# Designing a minibinder against chloroplastic porphobilinogen deaminase

This site on chloroplastic porphobilinogen deaminase poses a mixed chemical problem. A binder must cover nonpolar side chains and the edge of a strand while also accommodating polar, arginine-rich surfaces, where burying a charge without a partner is costly.

Target sequence: MKLLIASSFLFASAHVSAFSLAPAANTHGTTSTALFMAEESGEVVPLRIGTRGSPLAMAQAFETRRRLQETFEEMNEEGAIEICVMKTQGDMILDKSLMELGGKGLFTKELDVALLANEVDICVHSMKDVPTWLPEGTVLPCNLPREDTNDAFITKDNLIKTIADLPDGSVIGTASLRRQSQLMAQNPTLKCVNFRGNVQTRLRKLNDGVVDATLLAIAGLKRMDMDKHATAVLEWDEMLPAVAQGAIGIQCRTDDERALKYINALNHMDTHVCVNCERAFLEALDGNCKTPIAGQAKIIDGKIKFRGLIAMPDGSEKFTCESEGEIADAVKIGHEAGEKLKAEAGDKFFAMMVEMSPQQVLGQITK

Starting minibinder, 68 residues: MYVLTKKEQEKMEKFFEDHPGFFEALDYDDFDDDSDFEIDDEDFFELFLAYFNGDIDLTAEEFLDLFF

A model of the two together, with the target as the first chain:
Amino acid sequence: MKLLIASSFLFASAHVSAFSLAPAANTHGTTSTALFMAEESGEVVPLRIGTRGSPLAMAQAFETRRRLQETFEEMNEEGAIEICVMKTQGDMILDKSLMELGGKGLFTKELDVALLANEVDICVHSMKDVPTWLPEGTVLPCNLPREDTNDAFITKDNLIKTIADLPDGSVIGTASLRRQSQLMAQNPTLKCVNFRGNVQTRLRKLNDGVVDATLLAIAGLKRMDMDKHATAVLEWDEMLPAVAQGAIGIQCRTDDERALKYINALNHMDTHVCVNCERAFLEALDGNCKTPIAGQAKIIDGKIKFRGLIAMPDGSEKFTCESEGEIADAVKIGHEAGEKLKAEAGDKFFAMMVEMSPQQVLGQITK
Amino acid sequence: MYVLTKKEQEKMEKFFEDHPGFFEALDYDDFDDDSDFEIDDEDFFELFLAYFNGDIDLTAEEFLDLFF
């Protein structure tokens, strides 16, 4: 019988080569028995992907599903993958007192709870939203290949190609404190305004003269086949991205060998190294810091190179660092860079930020 | 927790394939201080479900415009 052939192989390794060509995995008796137990159930055991319900989180969950299906044939079977969306503030929170929210914006805690409770098998995150710590019993061993993290700089008719060439008093459409602080540090006469709408709407408003320039993520424009609208792509000399920007991370339980098999196969090591460097920088600055923080690690000629920045929202004070070293030292490089900037800025800088709410610092307004 | 049905997964996958990069381009990455979206995660997901379950009679373009 065909199933007994698999069992037989474990007792007499000489028989394995006739059908598997691999005499190998067979420490007897447990491996073959496990395979029969899975077959006996007759059901597909789904890999359960936990995600937030936000637009970007959903897109990233489906990207992860696609990569699993491309890498593993069994992931293409019906029911092989489930997508489990965490509900916020609704019925779930009423049932779980541990899920207290300091505000809106569901965060990684609900995913962590579901993961530790064995309600999901992996969690897909945008890395910029993950705290610099993970709950005990979980690991984040995988980052998907990171796309271009740079900002697209867009001006009317492509006439102005650098931030330095913007006329004094130019109006920039962005609500990002990370972008605002760097723009205003370069030219304090620039004005940043909230700028809403989808990509096409923002481009139309720019053309209508509502703003003189705007910034969009180049990776998104490339996927939309709209990168032709970028007047320039800002390199890290001109604009540092947010820490861990554009990086997708996959978390699982520490001892989940099945989940680890799947997500380790998806890992992009260069991205993982760079993200770990950037996150170590953020951790050293205390991940709860309200100041605008930017940082990027790159692998250049087999070495890691890091640039970091902290600044006041109005750009009035800015502290930067550059460092480089061996890839194996990525975490150390990021940590030391963060400690350096923390020391250079001093307690007075951080005391000013503690006195202001995030809304106060965004656009530089009083309550 | 909501587990997507097979139909919901198929429809949502096609939607994201048809609109690649749409949310990434808006600098959603600055989430901590980002105000590009006026709808929280729970409201967005409920609308998304209603759309794919046929409870909202809109084209994909009209549906996307609700968020921006």

All structures and outcomes here are model predictions, with no experimental test behind them. Each step makes substitutions in the incumbent, the best design so far, and is compared with it. Substitutions come in pairs, so their individual contributions can only be inferred.

## 1. M1V/Y28L

Binder M1, in the N-terminal loop, lies against target C84 and M86, while Y28 in helix 2 touches target L56. With both replaced, the modelled interface deteriorates, and the starting design stays. V1 keeps the methionine's partners, but L28 finds no steady contact and the binder shifts. Leucine may lack the reach of the aromatic ring.

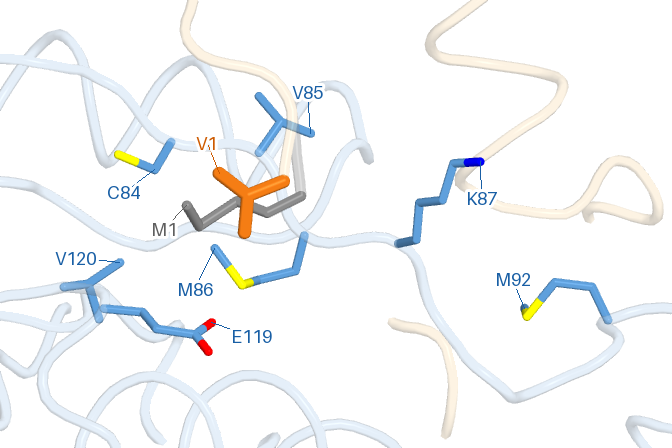
M1V near target C84, V85 and M86, with the old side chain gray, the new one orange and target residues blue. The close-ups each come from a single predicted structure, whose polar contacts are dashed; only those that persist from model to model count as bonds in the text.

## 2. F16A/F44M

F16 in binder helix 1 covers target M58, A59 and F62, and F44 in helix 3 rests on target S54 and P55. The variant is predicted to bind far worse and is dropped. It cannot be placed on the target with confidence, so its contacts are unknown. Removing both rings plausibly takes too much support from this largely nonpolar patch.

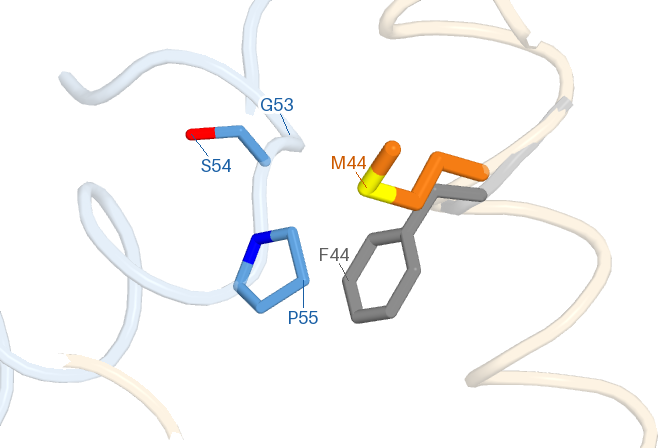
F44M beside target G53, S54 and P55.

## 3. F37Y/F44Y

Binder loop residue F37 only grazes target P55, whereas F44 sits against target S54 and P55. Adding a hydroxyl to each ring improves the modelled interface, and this design becomes the incumbent. Y44 keeps the same partners, and Y37 now lies against target R196. Tyrosine probably suits these spots because it preserves aromatic packing while offering a polar tip to polar surroundings.

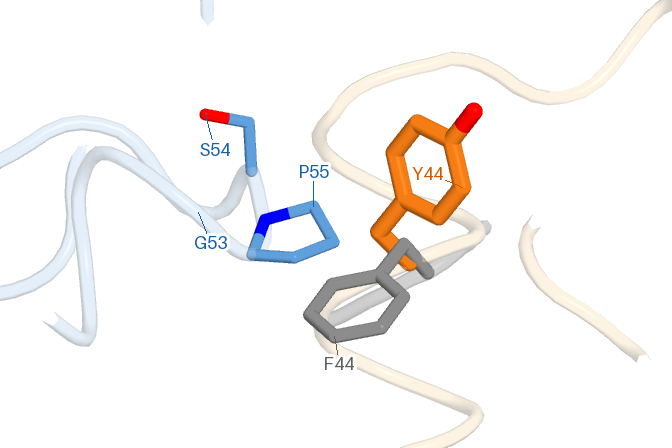
F44Y with target G53, S54 and P55.

## 4. F48L/F68Y

F48 in binder helix 3 contacts target P55. The C-terminal F68 lies on target G197 and N198 and forms a backbone hydrogen bond with G197. Predicted binding is worse, so neither substitution is kept. L48 touches target P55 and M58, and Y68 retains its packing, but the backbone bond disappears and the binder moves. The extra hydroxyl may fit this loop poorly, though the leucine could also be responsible.

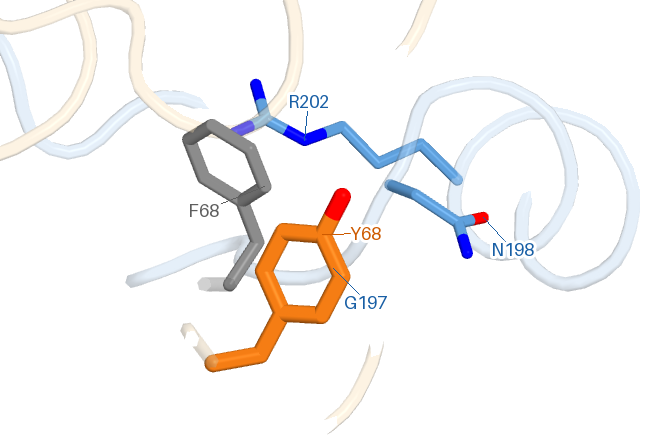
F68Y near target G197, N198 and R202.

## 5. G21Q/F22W

Just before binder helix 2, G21 brushes target G220, R223 and M224; its neighbour F22 packs against target N198 and M224. Enlarging both makes the modelled interface deteriorate sharply, and the incumbent stands. Q21 reaches target M224, but W22 moves over to target P55 as the binder repositions. The added bulk, or the loss of glycine's backbone freedom, may prevent the helix from seating as before.

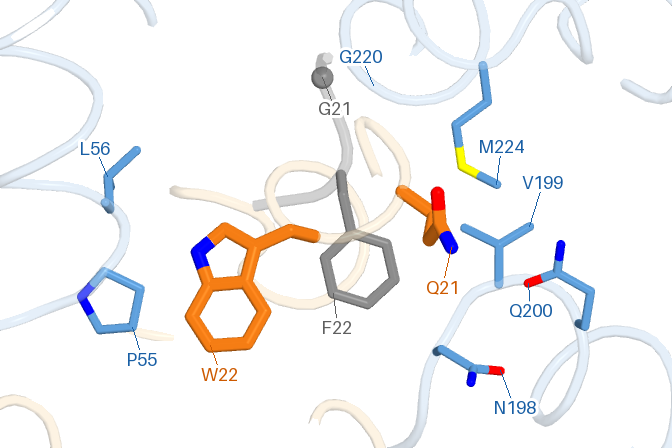
G21Q/F22W among target P55, N198, G220 and M224.

## 6. L4Y/Y28V

Binder L4 nestles among target F62, I83 and V85, with its backbone hydrogen-bonded to that of I83. Y28 in the incumbent contacts target A217 and Q245. This pair is predicted to bind much worse and is discarded. No reliable bound arrangement emerges. Tyrosine may crowd the leucine's niche, while valine would leave much of the space at position 28 empty.

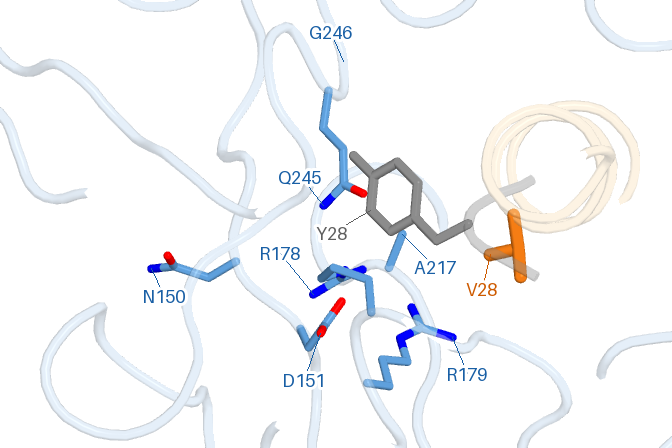
Y28V, overlaid on the incumbent's pose, near target R179, A217 and Q245.

## 7. D33Y/S35W

These binder loop residues make only glancing contact, D33 with target R196 and S35 with target D95. The modelled interface is essentially unchanged, and the incumbent is retained. Y33 reaches target L177 and L362, while W35 has no stable partner. Binder F31 also loses target L98, so gains and losses may cancel.

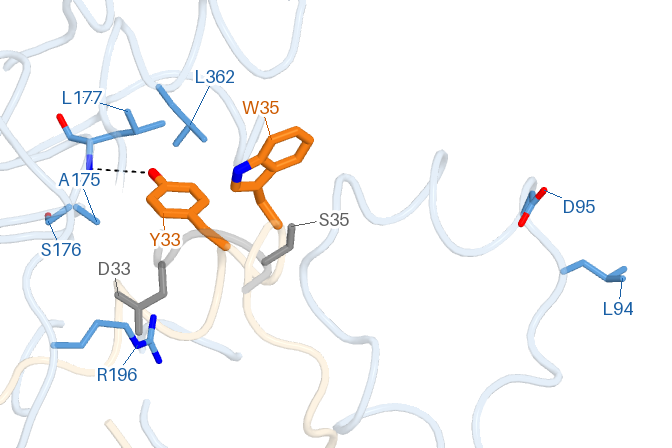
D33Y/S35W near target D95, L177, R196 and L362.

## 8. Y28A/F68H

Binder Y28 lies against target A217 and Q245, and F68 against target G197 and N198. The result is a design predicted to bind worse, which is set aside. A28 merely skims target K128, H68 retains only target N198, and the pose changes. As in steps 1 and 6, shrinking position 28 accompanies a setback, suggesting that its ring fills useful space.

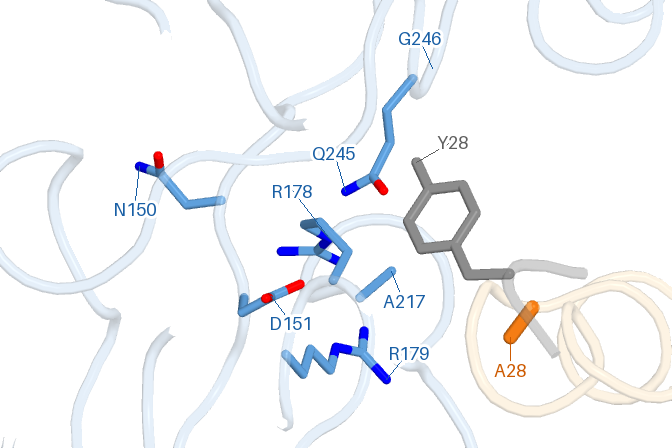
Y28A near target R179, A217 and Q245.

## 9. F16I/D41N

Binder F16 spans target M58, A59 and F62, while D41 in helix 3 forms a salt bridge with target R52. The modelled interface deteriorates, leaving the incumbent in place. I16 no longer reaches target M58, and N41 loses the bridge, making only faint contact with target S54 as the binder shifts. Reduced nonpolar coverage and the missing negative charge are both plausible causes.

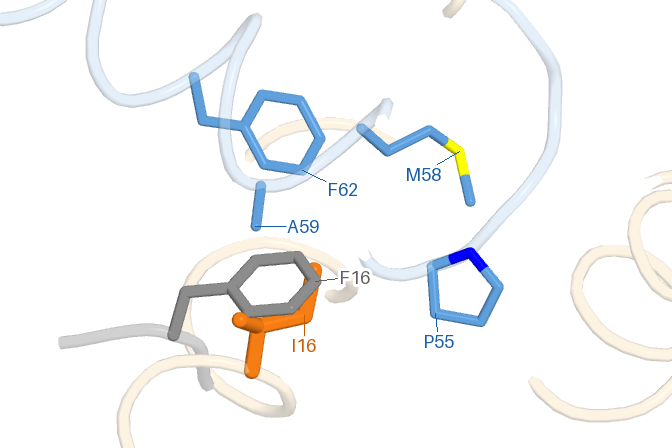
F16I with target P55, M58, A59 and F62.

## 10. Q9M/F67L

Q9 in binder helix 1 packs against target F62 and I83 and hydrogen-bonds to target R65 and the I81 backbone. F67 in helix 4 touches target P55. The variant is predicted to bind better, and both substitutions are carried forward. M9 gives up the hydrogen bonds but lies against target F62, R65 and I83; L67 has only light contact with target P55. Methionine likely matches the nonpolar surroundings, including the arginine's hydrocarbon stem, better than an amide does.

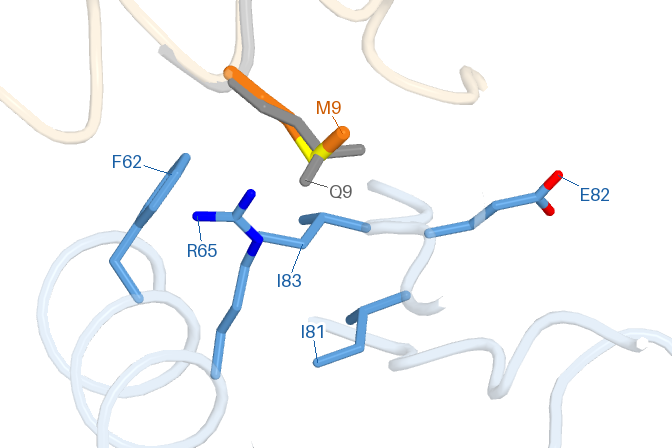
Q9M among target F62, R65, I81 and I83.

## 11. A25E/D29E

A25 in binder helix 2 touches target G220 and makes a backbone hydrogen bond with target A217. In the following loop, D29 scarcely reaches target S176 and R179. With glutamate at both positions, the modelled interface improves, giving a new incumbent.

E25 forms salt bridges with target R179 and R202, packs against target L216 and hydrogen-bonds to the A217 backbone. E29 also pairs with target R202, and its backbone bonds to target K128. The longer side chains probably bring negative charge within reach of the arginines; at position 29, the charge itself is unchanged.

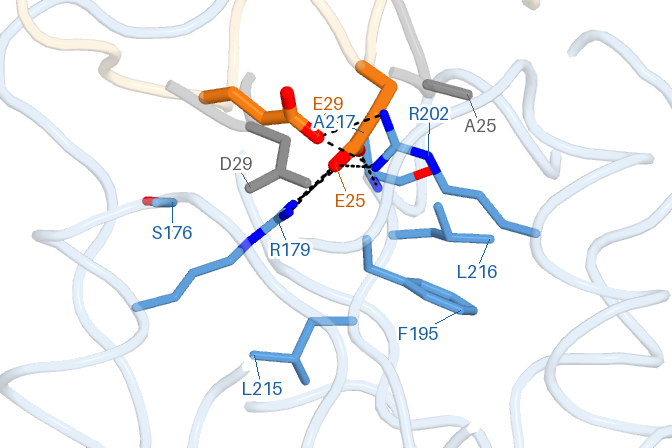
A25E/D29E near target R179, R202, L216 and A217.

## 12. E17K/F68N

E17 in binder helix 1 has no persistent target contact. F68 lies on target G197 and N198, with its backbone now bonded to target R196. Predicted binding is far worse, and the pair is rejected. K17 remains without a partner and N68 still touches target G197 and N198, but the binder shifts and E25 loses its bridge to target R179. Local packing does not explain the size of the drop. Losing the ring, or reversing a charge near a basic site, may contribute.

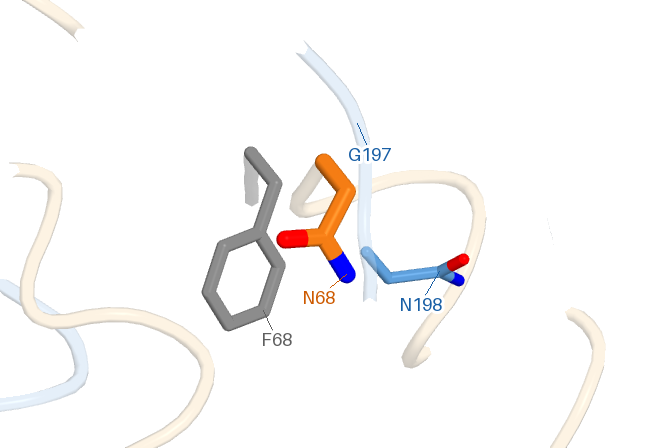
F68N beside target G197 and N198.

## 13. F16V/F22V

Binder F16 covers target M58, A59 and F62, and F22 contacts target N198, Q200 and M224. Here the modelled interface deteriorates, so both phenylalanines stay. V16 loses target M58, as isoleucine does in step 9, and V22 keeps only a trace of contact with target M224. Valine seems too short for either surface. Together with step 5, this suggests that position 22 needs a particular fit as well as bulk.

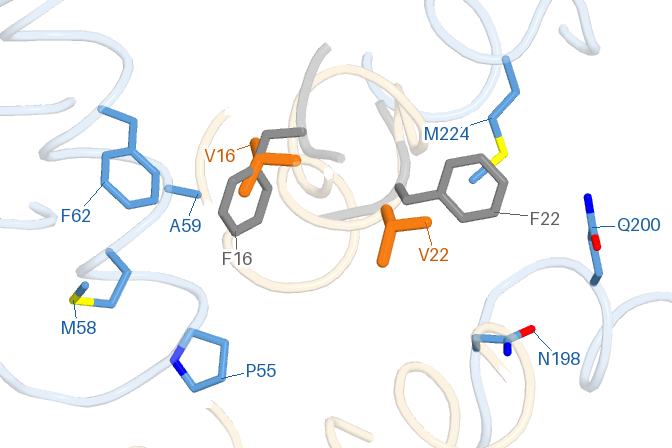
F16V/F22V near target M58, F62, N198 and M224.

## 14. E42Y/F45V

In binder helix 3, E42 lightly touches target K87 and T88, while F45 packs against target G53, M58 and V85. The design is predicted to bind worse and is not adopted. Y42 finds no lasting partner, V45 keeps only target V85, and in the shifted pose binder D41 loses its bridge to target R52. The phenylalanine may help hold this helix where the charges can meet.

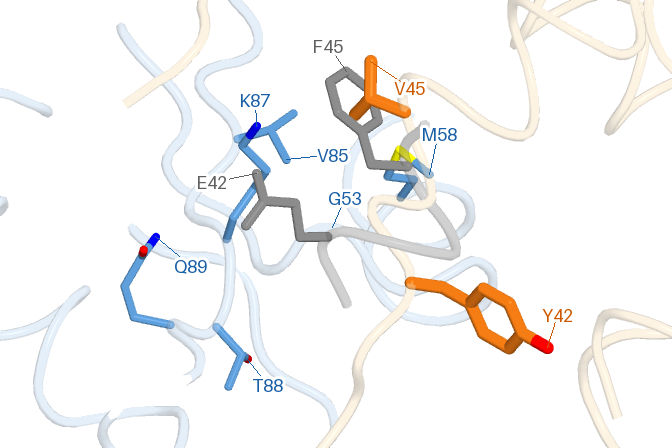
E42Y/F45V near target G53, M58, V85 and T88.

## The final design

The best design comes from step 11 and carries Q9M/A25E/D29E/F37Y/F44Y/F67L. It is predicted to bind far better than the start, with a confidently modelled interface.

Final sequence: MYVLTKKEMEKMEKFFEDHPGFFEELDYEDFDDDSDYEIDDEDYFELFLAYFNGDIDLTAEEFLDLLF

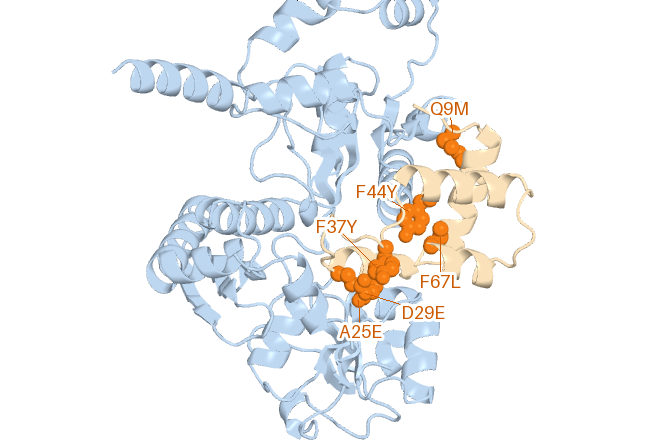
The final complex, with the target pale blue, the binder pale orange and side chains that differ from the start as orange spheres.

## What this target wants

The predictions favor broad nonpolar coverage of target P55, M58, F62, I83 and V85. On the binder, this means leucine at 4, methionine at 9, phenylalanine at 16, 45 and 48, and tyrosine at 44, with the N-terminal backbone bonded to the target strand. They also favor keeping binder F22 and F68 by target N198, and Y28 against target A217 and Q245.

The basic surfaces appear to want acids that can reach them: binder E25 for target R179 and R202, E29 for target R202, and D41 for target R52.

The models argue against shrinking the aromatics at binder positions 16, 22, 28 and 45, replacing F68, neutralizing D41, or adding bulk at 4, 21 and 22. Larger rings at 33 and 35 bring no predicted benefit. Each of these preferences rests on paired substitutions, so none is established for a single position.